# Designing an antibody Fv against a Vibrio cholerae ASCH domain protein

The binder covers a largely helical patch, with its neighboring loops, on an ASCH domain-containing protein from Vibrio cholerae. This surface mixes acidic, basic and polar side chains with a few nonpolar ones. All structures and binding outcomes here come from computation, not measurement.

Target sequence: DLLLRGEKRASCSLEYWYSQKGELMPQVGHLQVVTNWDGKPICIIEITSVSKCQYNQVSEDFAASEGEGDKSLAWWQEAHRNFFSRECHELGIEFREDMLLVLEHFKVVYH

Starting Fv: VH: QVQLVQSGAEVKKPGASVKVSCKASGYTSDDFWIHWVRQAPGQGLEWIGKIYVYDGDTHFNQKFEDRATLTVDRSTSTVYMELSSLRSEDTAVYYCAKRDEDHRSYWGQGTTVTVSS VL: DIQMTQSPSSLSASVGDRVTITCRTSGNVYGLLAWYQQKPGKAPKLLIYNANFLADAVPSRFSGSGSGTDYTLTISSLQPEDFATYYCQHYYGNPGTFGGGTKVEIK

A model of the two together, with the target as the first chain:
Amino acid sequence: DLLLRGEKRASCSLEYWYSQKGELMPQVGHLQVVTNWDGKPICIIEITSVSKCQYNQVSEDFAASEGEGDKSLAWWQEAHRNFFSRECHELGIEFREDMLLVLEHFKVVYH
Amino acid sequence: QVQLVQSGAEVKKPGASVKVSCKASGYTSDDFWIHWVRQAPGQGLEWIGKIYVYDGDTHFNQKFEDRATLTVDRSTSTVYMELSSLRSEDTAVYYCAKRDEDHRSYWGQGTTVTVSS
Amino acid sequence: DIQMTQSPSSLSASVGDRVTITCRTSGNVYGLLAWYQQKPGKAPKLLIYNANFLADAVPSRFSGSGSGTDYTLTISSLQPEDFATYYCQHYYGNPGTFGGGTKVEIK
Repeated sequence: DLLLRGEKRASCSLEYWYSQKGELMPQVGHLQVVTNWDGKPICIIEITSVSKCQYNQVSEDFAASEGEGDKSLAWWQEAHRNFFSRECHELGIEFREDMLLVLEHFKVVYH
Repeated sequence: QVQLVQSGAEVKKPGASVKVSCKASGYTSDDFWIHWVRQAPGQGLEWIGKIYVYDGDTHFNQKFEDRATLTVDRSTSTVYMELSSLRSEDTAVYYCAKRDEDHRSYWGQGTTVTVSS
Repeated sequence: DIQMTQSPSSLSASVGDRVTITCRTSGNVYGLLAWYQQKPGKAPKLLIYNANFLADAVPSRFSGSGSGTDYTLTISSLQPEDFATYYCQHYYGNPGTFGGGTKVEIK
């Protein structure tokens, strides 16, 4: 897993979930249990930063910190455009490139 | 305050190599790219490549792939650019640069490399 | 490799003029394009990132626009301190390249 190898150190989500669907905003210092698709715990992470920016303002540094693909901004944009478009469709809203994202960094503190 | 400080000027003969350092300070994590850009006298900017400080992953301009090497020492926050098989055309000012998530750019002061016989 | 064509290579304008500089790419760069200002003897300074976002501490008279293969830097009211050379740079994939530059001279 990219997470356990230290290659994935950030994640992002639509701010819509927190503002419109009542999800709890991630907070610096919070611990989270990460599970595999069978629901088995694999590690605990600690949130080290939380910020917001529009999808079209994401930096090449953040894209690389997610550790996916070739770590380029171009790869990140394509993958996340596809992901967020599907998510927006399921939510009954239209994806826009100026939609606000919540960006978070984290570290593995136990596994 | 983010700061990039480069090593001093170099004079080299054709065929030699040069290694320029760029020490980064004033940031809180290693999650950023350092870019290398050069500018020959009277000419425009030329991108050489970039390195991700956290893990040393690199991307290069195809023109330089065979001759350029980028490395990082995370313990000292210092990035190195080495250019081998130098030619007179490699005479230029070499810059390291970073774009912050605050949407500012930070550039080193530049390192003049002169290649002459 | 994506080629960059920046035009014009130079221009002269008066204080207060609207100045437009263009950058055309040989392939789509998907808005992954920045504009830099460079004054003689100095390192470049970022003006615009991701095509149309103003960098921090940059005066609002600078703006960027464009998509696909055609991008524009506009200075809405040229000031004396805007005498400089301007470069576009794409960063779609590898490599990221710079345009040839546009020298802006104040009449």

Binder residues carry H: for the heavy chain or L: for the light chain, and target residues have no prefix. Numbering runs sequentially along each chain rather than by an antibody scheme. Each design is made from, and compared with, the best design so far.

## Design 1

Q: Would H:Y52E, in CDR-H2, be a gain or a loss for predicted binding?

A: A large loss. H:Y52 rests against A64 and hydrogen-bonds to the backbone of S65, whereas the glutamate variant has no reliable pose. Giving up the ring and bringing negative charge near D61 may both hurt. The starting design stays.

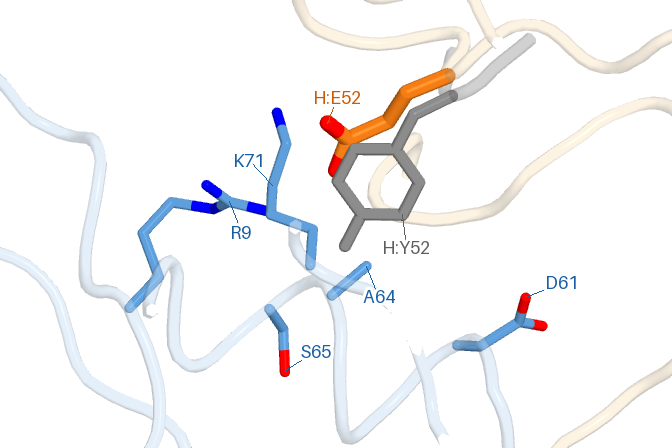
H:Y52E is overlaid on the earlier pose near R9, D61, A64, S65 and K71, with the old side chain gray, the new one orange and target residues blue. Dashes in these pictures mark polar contacts in a single prediction; the text follows the consensus of the predictions, so the two can differ.

## Design 2

Q: Does L:Y92N, in CDR-L3, leave predicted binding unchanged?

A: Yes, essentially. The tyrosine lies against A74, which the shorter asparagine only grazes. Meanwhile L:Y91 settles against L73, perhaps making up the difference. The replacement is not kept.

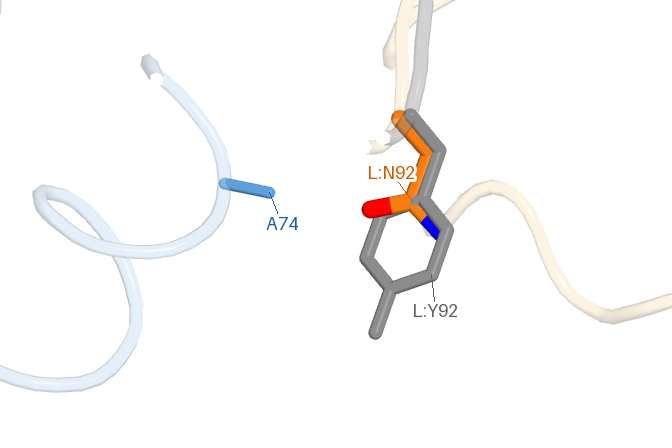
L:Y92N is shown beside A74.

## Design 3

Q: Is the binder expected to attach better after H:R99P in CDR-H3 and L:Y91H in CDR-L3?

A: No, less well. Beforehand, H:R99 forms a salt bridge with E60 and L:Y91 brushes L73. Afterward, the complex cannot be placed with confidence. Proline removes the charge and could distort its loop, but the two replacements cannot be judged separately. Both are dropped.

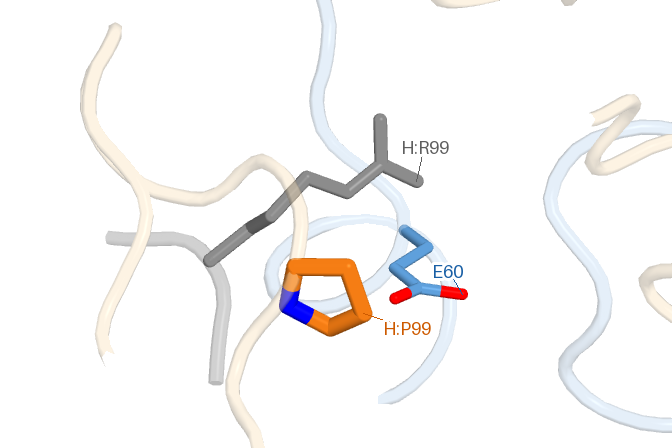
H:R99P is overlaid on the earlier pose beside E60.

## Design 4

Q: Is the binder predicted to bind better with H:R99I and, in CDR-L1, L:Y30K?

A: Yes, better. Isoleucine gives up the salt bridge with E60 and only skims D61. L:Y30 lightly touches Q77, while the lysine finds no lasting partner. The new contacts lie elsewhere: H:H103 hydrogen-bonds to the Q57 backbone and leans on S59, and L:Y49 lies against Q57.

The binder seems to reseat itself, since H:Y52 now meets R9, and H:K50 pairs with D61 instead of E60. Neither replacement can take sole credit. Both carry forward in the best design so far.

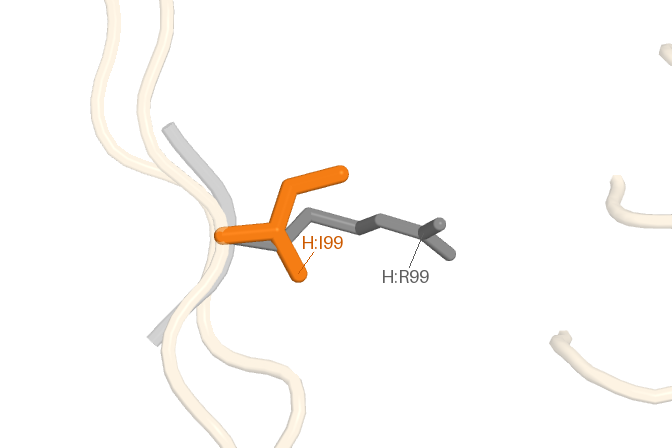
H:R99I is shown with the old binder overlaid on the new pose and no target residue near enough to draw.

## Design 5

Q: Would H:Y52E together with L:F53T, in CDR-L2, be a predicted gain or loss?

A: A large loss. H:Y52 sits against R9 and L:F53 covers N56 and Q57, but without these rings no dependable pose emerges. H:Y52E alone does similar damage in design 1, so it may be enough to explain this result. The effect of L:F53T is unknown, and neither is kept.

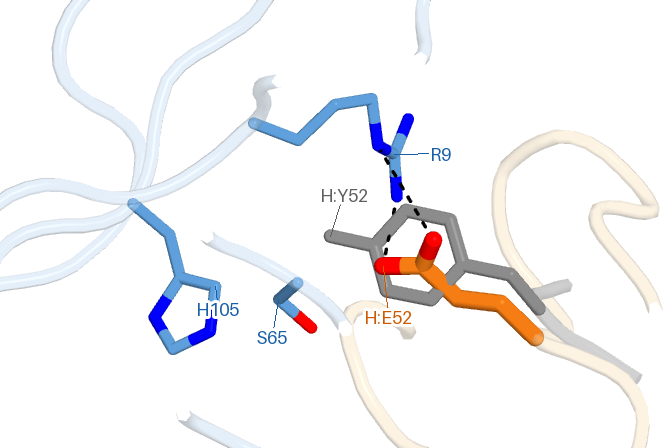
H:Y52E is shown with R9, S65 and H105.

## Design 6

Q: Does H:K50I, in CDR-H2, leave predicted binding unchanged?

A: No, it falls sharply. The lysine forms a salt bridge with D61, and with isoleucine the pose becomes uncertain. A hydrocarbon side chain cannot balance the charge of acidic E60 and D61, which probably explains the drop. Lysine stays.

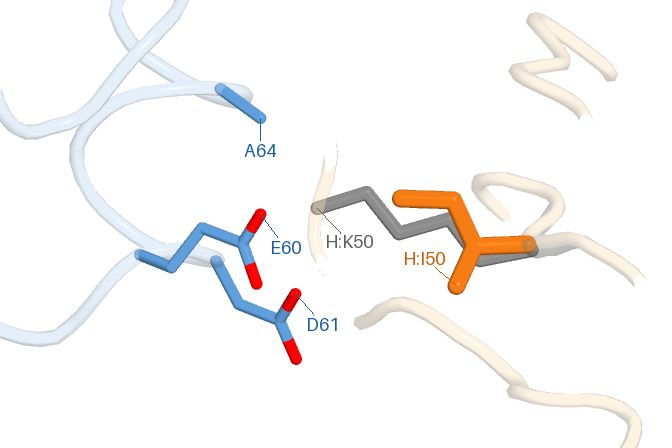
H:K50I is overlaid on the earlier pose near E60, D61 and A64.

## Design 7

Q: After the framework replacement L:Y49K, is the binder expected to attach better?

A: No, less well. Tyrosine lies against Q57, whereas lysine hydrogen-bonds to that residue's backbone. H:H103 also trades its packing against S59 for packing against Q57. The flat ring seems to be worth more here than a hydrogen bond from a flexible side chain. Design 4 remains the best design so far.

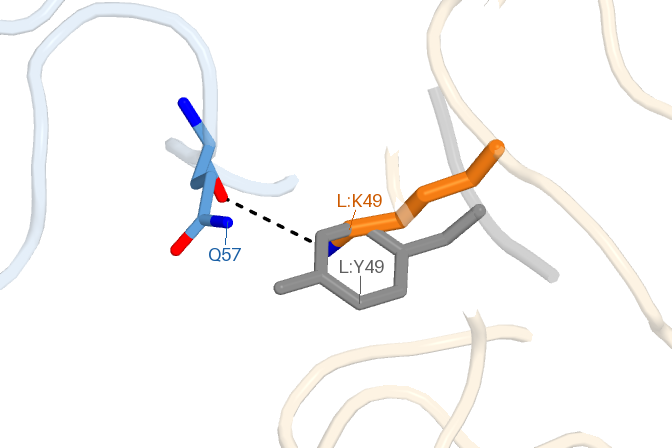
L:Y49K is shown beside Q57.

## Design 8

Q: Is predicted binding better with H:Y52R and L:Y49W?

A: No, far worse. The tyrosines contact R9 and Q57 respectively, and the variant has no trustworthy pose. Arginine might be repelled by R9, or tryptophan might crowd the space beside Q57, but the pair does not separate these possibilities. Both are discarded.

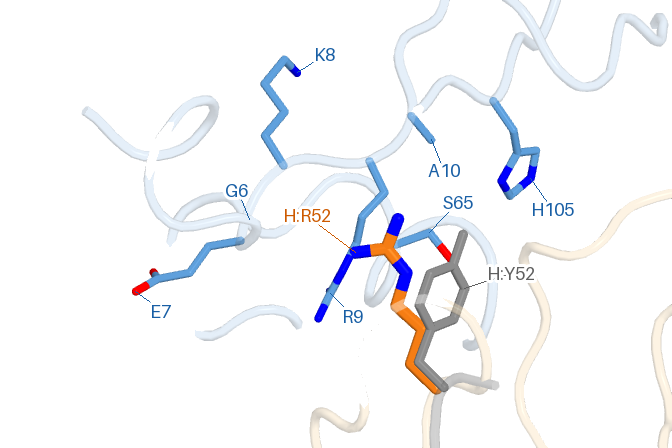
H:Y52R is overlaid on the earlier pose near G6 through A10, S65 and H105.

## Design 9

Q: Would H:K50Y be a gain or a loss for modelled binding?

A: A large loss. The lysine's salt bridge with D61 goes, and no clear pose remains. Tyrosine can donate a hydrogen bond yet fares as poorly as isoleucine, which suggests that this position needs positive charge. Lysine is retained.

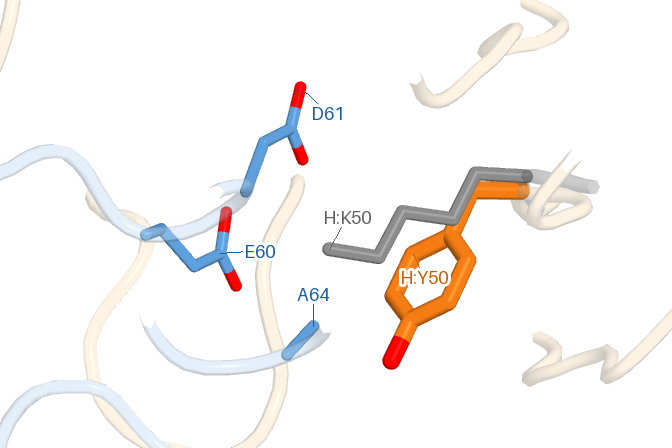
H:K50Y is overlaid on the earlier pose near E60, D61 and A64.

## Design 10

Q: Does H:D31S, in CDR-H1, leave predicted binding unchanged?

A: Yes, about unchanged. The aspartate hydrogen-bonds to T48 and rests against H105. Serine hydrogen-bonds to R9 instead, and H:Y52 gains a hydrogen bond to R9 too. One set of polar contacts apparently substitutes for another, and the replacement is not adopted.

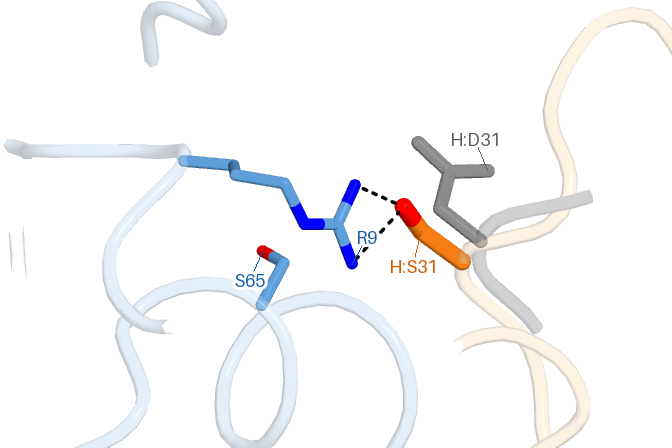
H:D31S is shown near R9 and S65, with the old binder overlaid on the new pose.

## Design 11

Q: Is the binder expected to attach better after H:Y52G and, in CDR-L1, L:L32K?

A: No, less well. Glycine loses the tyrosine's contact with R9 and makes no stable one of its own. L:L32 covers L73 and A74, while lysine keeps only L73 and hydrogen-bonds to the N56 backbone.

Elsewhere, L:N50 moves its hydrogen bond from the N56 backbone to Q57, and H:D31 gains one to H105. H:H103 no longer rests on S59, nor L:Y49 on Q57. The lost packing may outweigh the new polar contacts, though neither replacement can be singled out. Both are dropped.

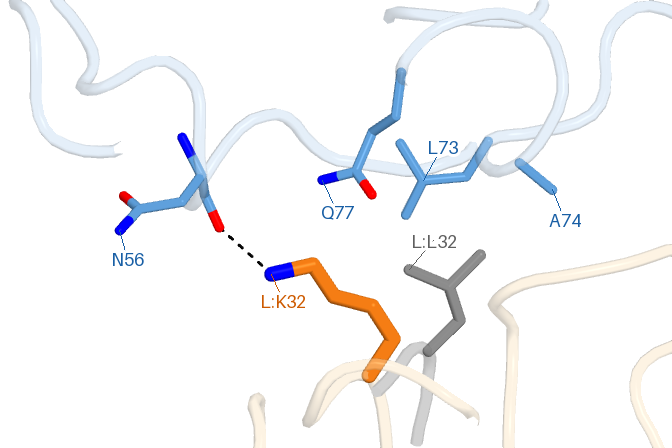
L:L32K is shown with N56, L73, A74 and Q77.

## Design 12

Q: Is the binder predicted to bind better with H:Y54Q, in CDR-H2?

A: Yes, better. Tyrosine presses against K107, whereas glutamine makes only glancing contact with T48, F106 and K107. These contacts do not explain the gain, though a slimmer polar side chain may be easier to accommodate. H:Q54 carries forward in the best design so far.

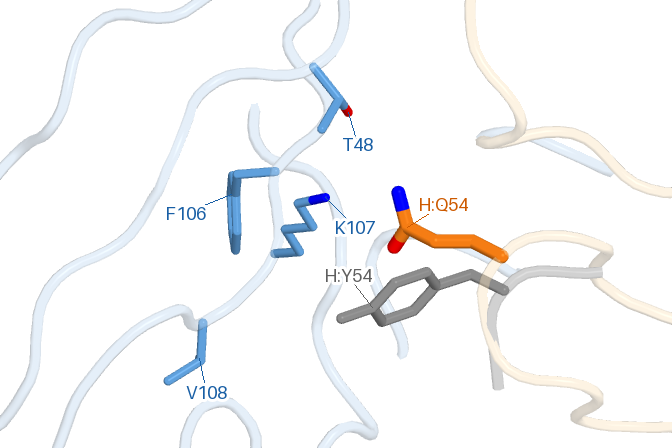
H:Y54Q is shown with T48, F106, K107 and V108.

## Design 13

Q: Would H:F32Y, in CDR-H1, be a predicted gain or loss?

A: A loss. Phenylalanine has no consistent target contact at this stage, and tyrosine just reaches D61. H:H35 gains a hydrogen bond to E60, while L:Y91 loses its packing against E60. The added hydroxyl may disturb the fit around these acids, but the contacts give no clear cause. Phenylalanine stays.

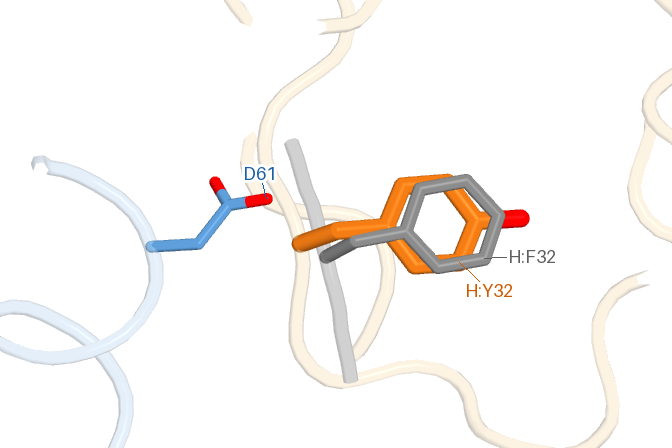
H:F32Y is shown near D61, with the old binder overlaid on the new pose.

## Design 14

Q: Does H:K50L leave predicted binding unchanged?

A: No, it drops steeply. Leucine cannot reproduce the lysine's salt bridge with D61, and the pose is again unresolved. Isoleucine, tyrosine and leucine differ in shape but are all neutral, so the missing charge is the likeliest shared cause. Design 12 remains the best design so far.

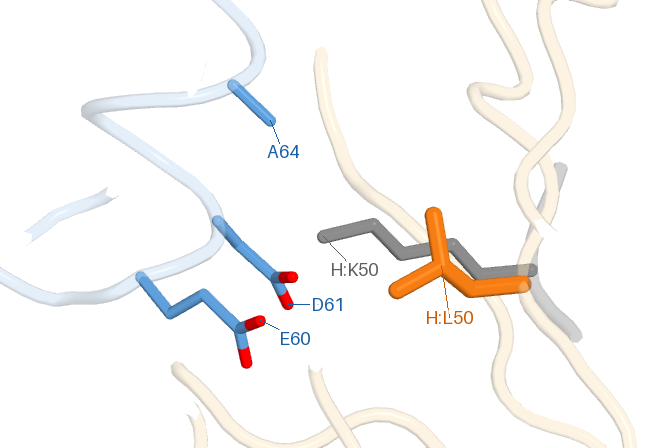
H:K50L is overlaid on the earlier pose near E60, D61 and A64.

## Design 15

Q: After H:Y52W, is the binder expected to attach better?

A: Yes, it is. Tyrosine contacts R9 and hydrogen-bonds to H105, whereas tryptophan lies across D61, A64 and S65. H:D31 now rests against R9 and forms a salt bridge with it, while L:Y91 loses its packing against L73. The small side chains of A64 and S65 probably let a broad ring lie close to the helix. H:W52 carries forward in the best design so far.

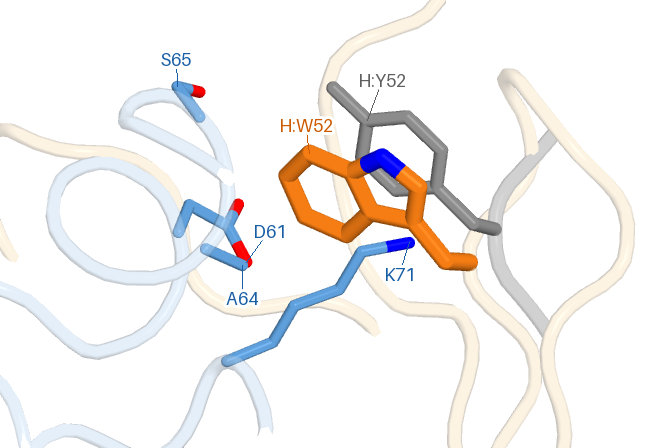
H:Y52W is shown with D61, A64, S65 and K71, with the old binder overlaid on the new pose.

## Design 16

Q: Is predicted binding better with H:I99Y?

A: No, worse. Both side chains only graze D61, and L:Y91 regains its packing against L73. The contacts leave the loss unexplained, although the ring might fit less comfortably within CDR-H3. Isoleucine is kept.

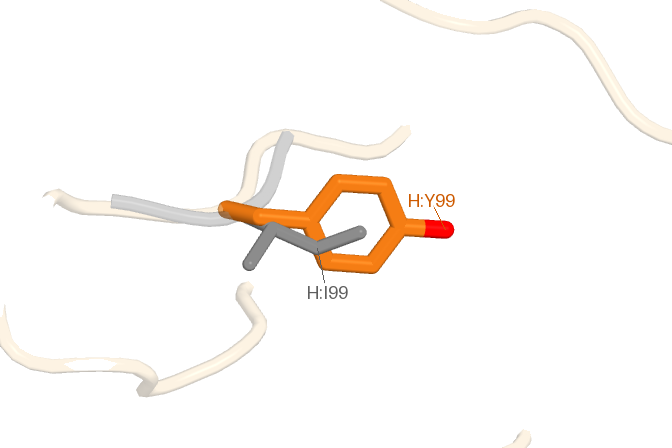
H:I99Y is shown with no target residue near enough to draw.

## Design 17

Q: Would H:H103N, in CDR-H3, be a gain or a loss for predicted binding?

A: A loss. Asparagine preserves the hydrogen bond to the Q57 backbone but lacks the histidine's packing against S59. The ring therefore seems to contribute through its shape as well as its hydrogen bonding. Histidine stays.

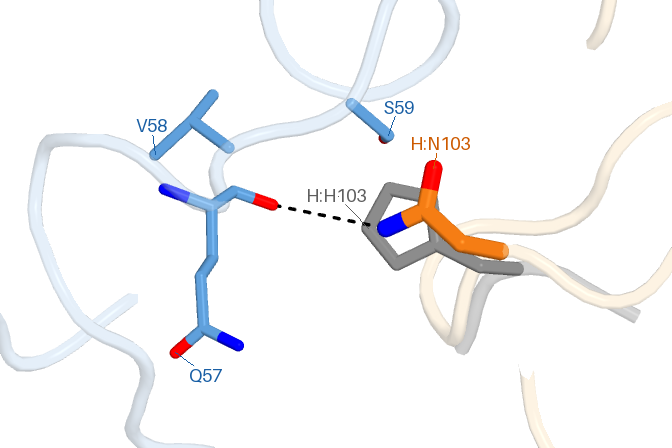
H:H103N is shown with Q57, V58 and S59.

## The resulting design

Design 15 is the best overall, with a confidently modelled interface and far better predicted binding than the start. It carries H:Y52W, H:Y54Q, H:R99I and L:Y30K.

Final Fv: VH: QVQLVQSGAEVKKPGASVKVSCKASGYTSDDFWIHWVRQAPGQGLEWIGKIWVQDGDTHFNQKFEDRATLTVDRSTSTVYMELSSLRSEDTAVYYCAKIDEDHRSYWGQGTTVTVSS VL: DIQMTQSPSSLSASVGDRVTITCRTSGNVKGLLAWYQQKPGKAPKLLIYNANFLADAVPSRFSGSGSGTDYTLTISSLQPEDFATYYCQHYYGNPGTFGGGTKVEIK

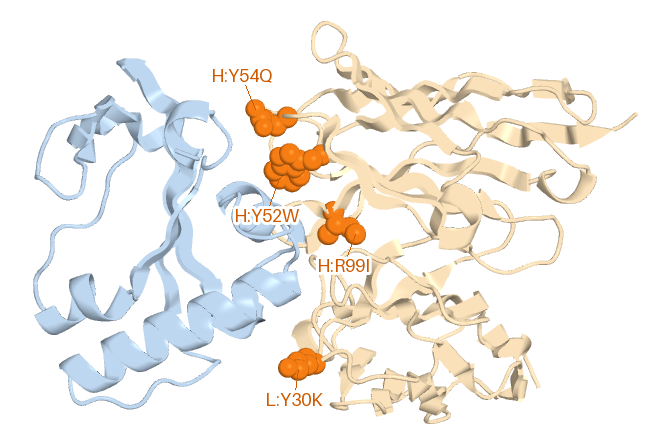
The final complex shows the target in pale blue, the binder in pale orange and the side chains that differ from the start as orange spheres.

## What this target wants from a binder

The predictions favor positive charge at H:50, facing the acidic pair E60 and D61. In the final model its lysine pairs with E60. They also favor an aromatic side chain at H:52, preferably tryptophan, which joins H:W33 in covering the helix around D61 and A64.

Acidic binder residues meet the target's basic ones: H:D30 and H:D31 pair with R9, and H:D55 and H:D57 with K71. Of these, only H:D31 is tested, and it tolerates serine in an earlier pose. Glutamine is preferred to tyrosine at H:54, where it ends up against R9.

Around N56 through S59, the predictions favor rings at H:H103 and L:Y49 over smaller or more flexible hydrogen bonders. L:F53 also lies there and L:L32 covers L73 and A74, but neither is tested alone. L:92 tolerates asparagine in the starting design.

The predictions argue most strongly against neutral replacements at H:50 and glutamate at H:52, and designs with arginine or glycine at H:52 also lose ground alongside other replacements. Tyrosine is disfavored at H:32 and H:99, for reasons the contacts leave open.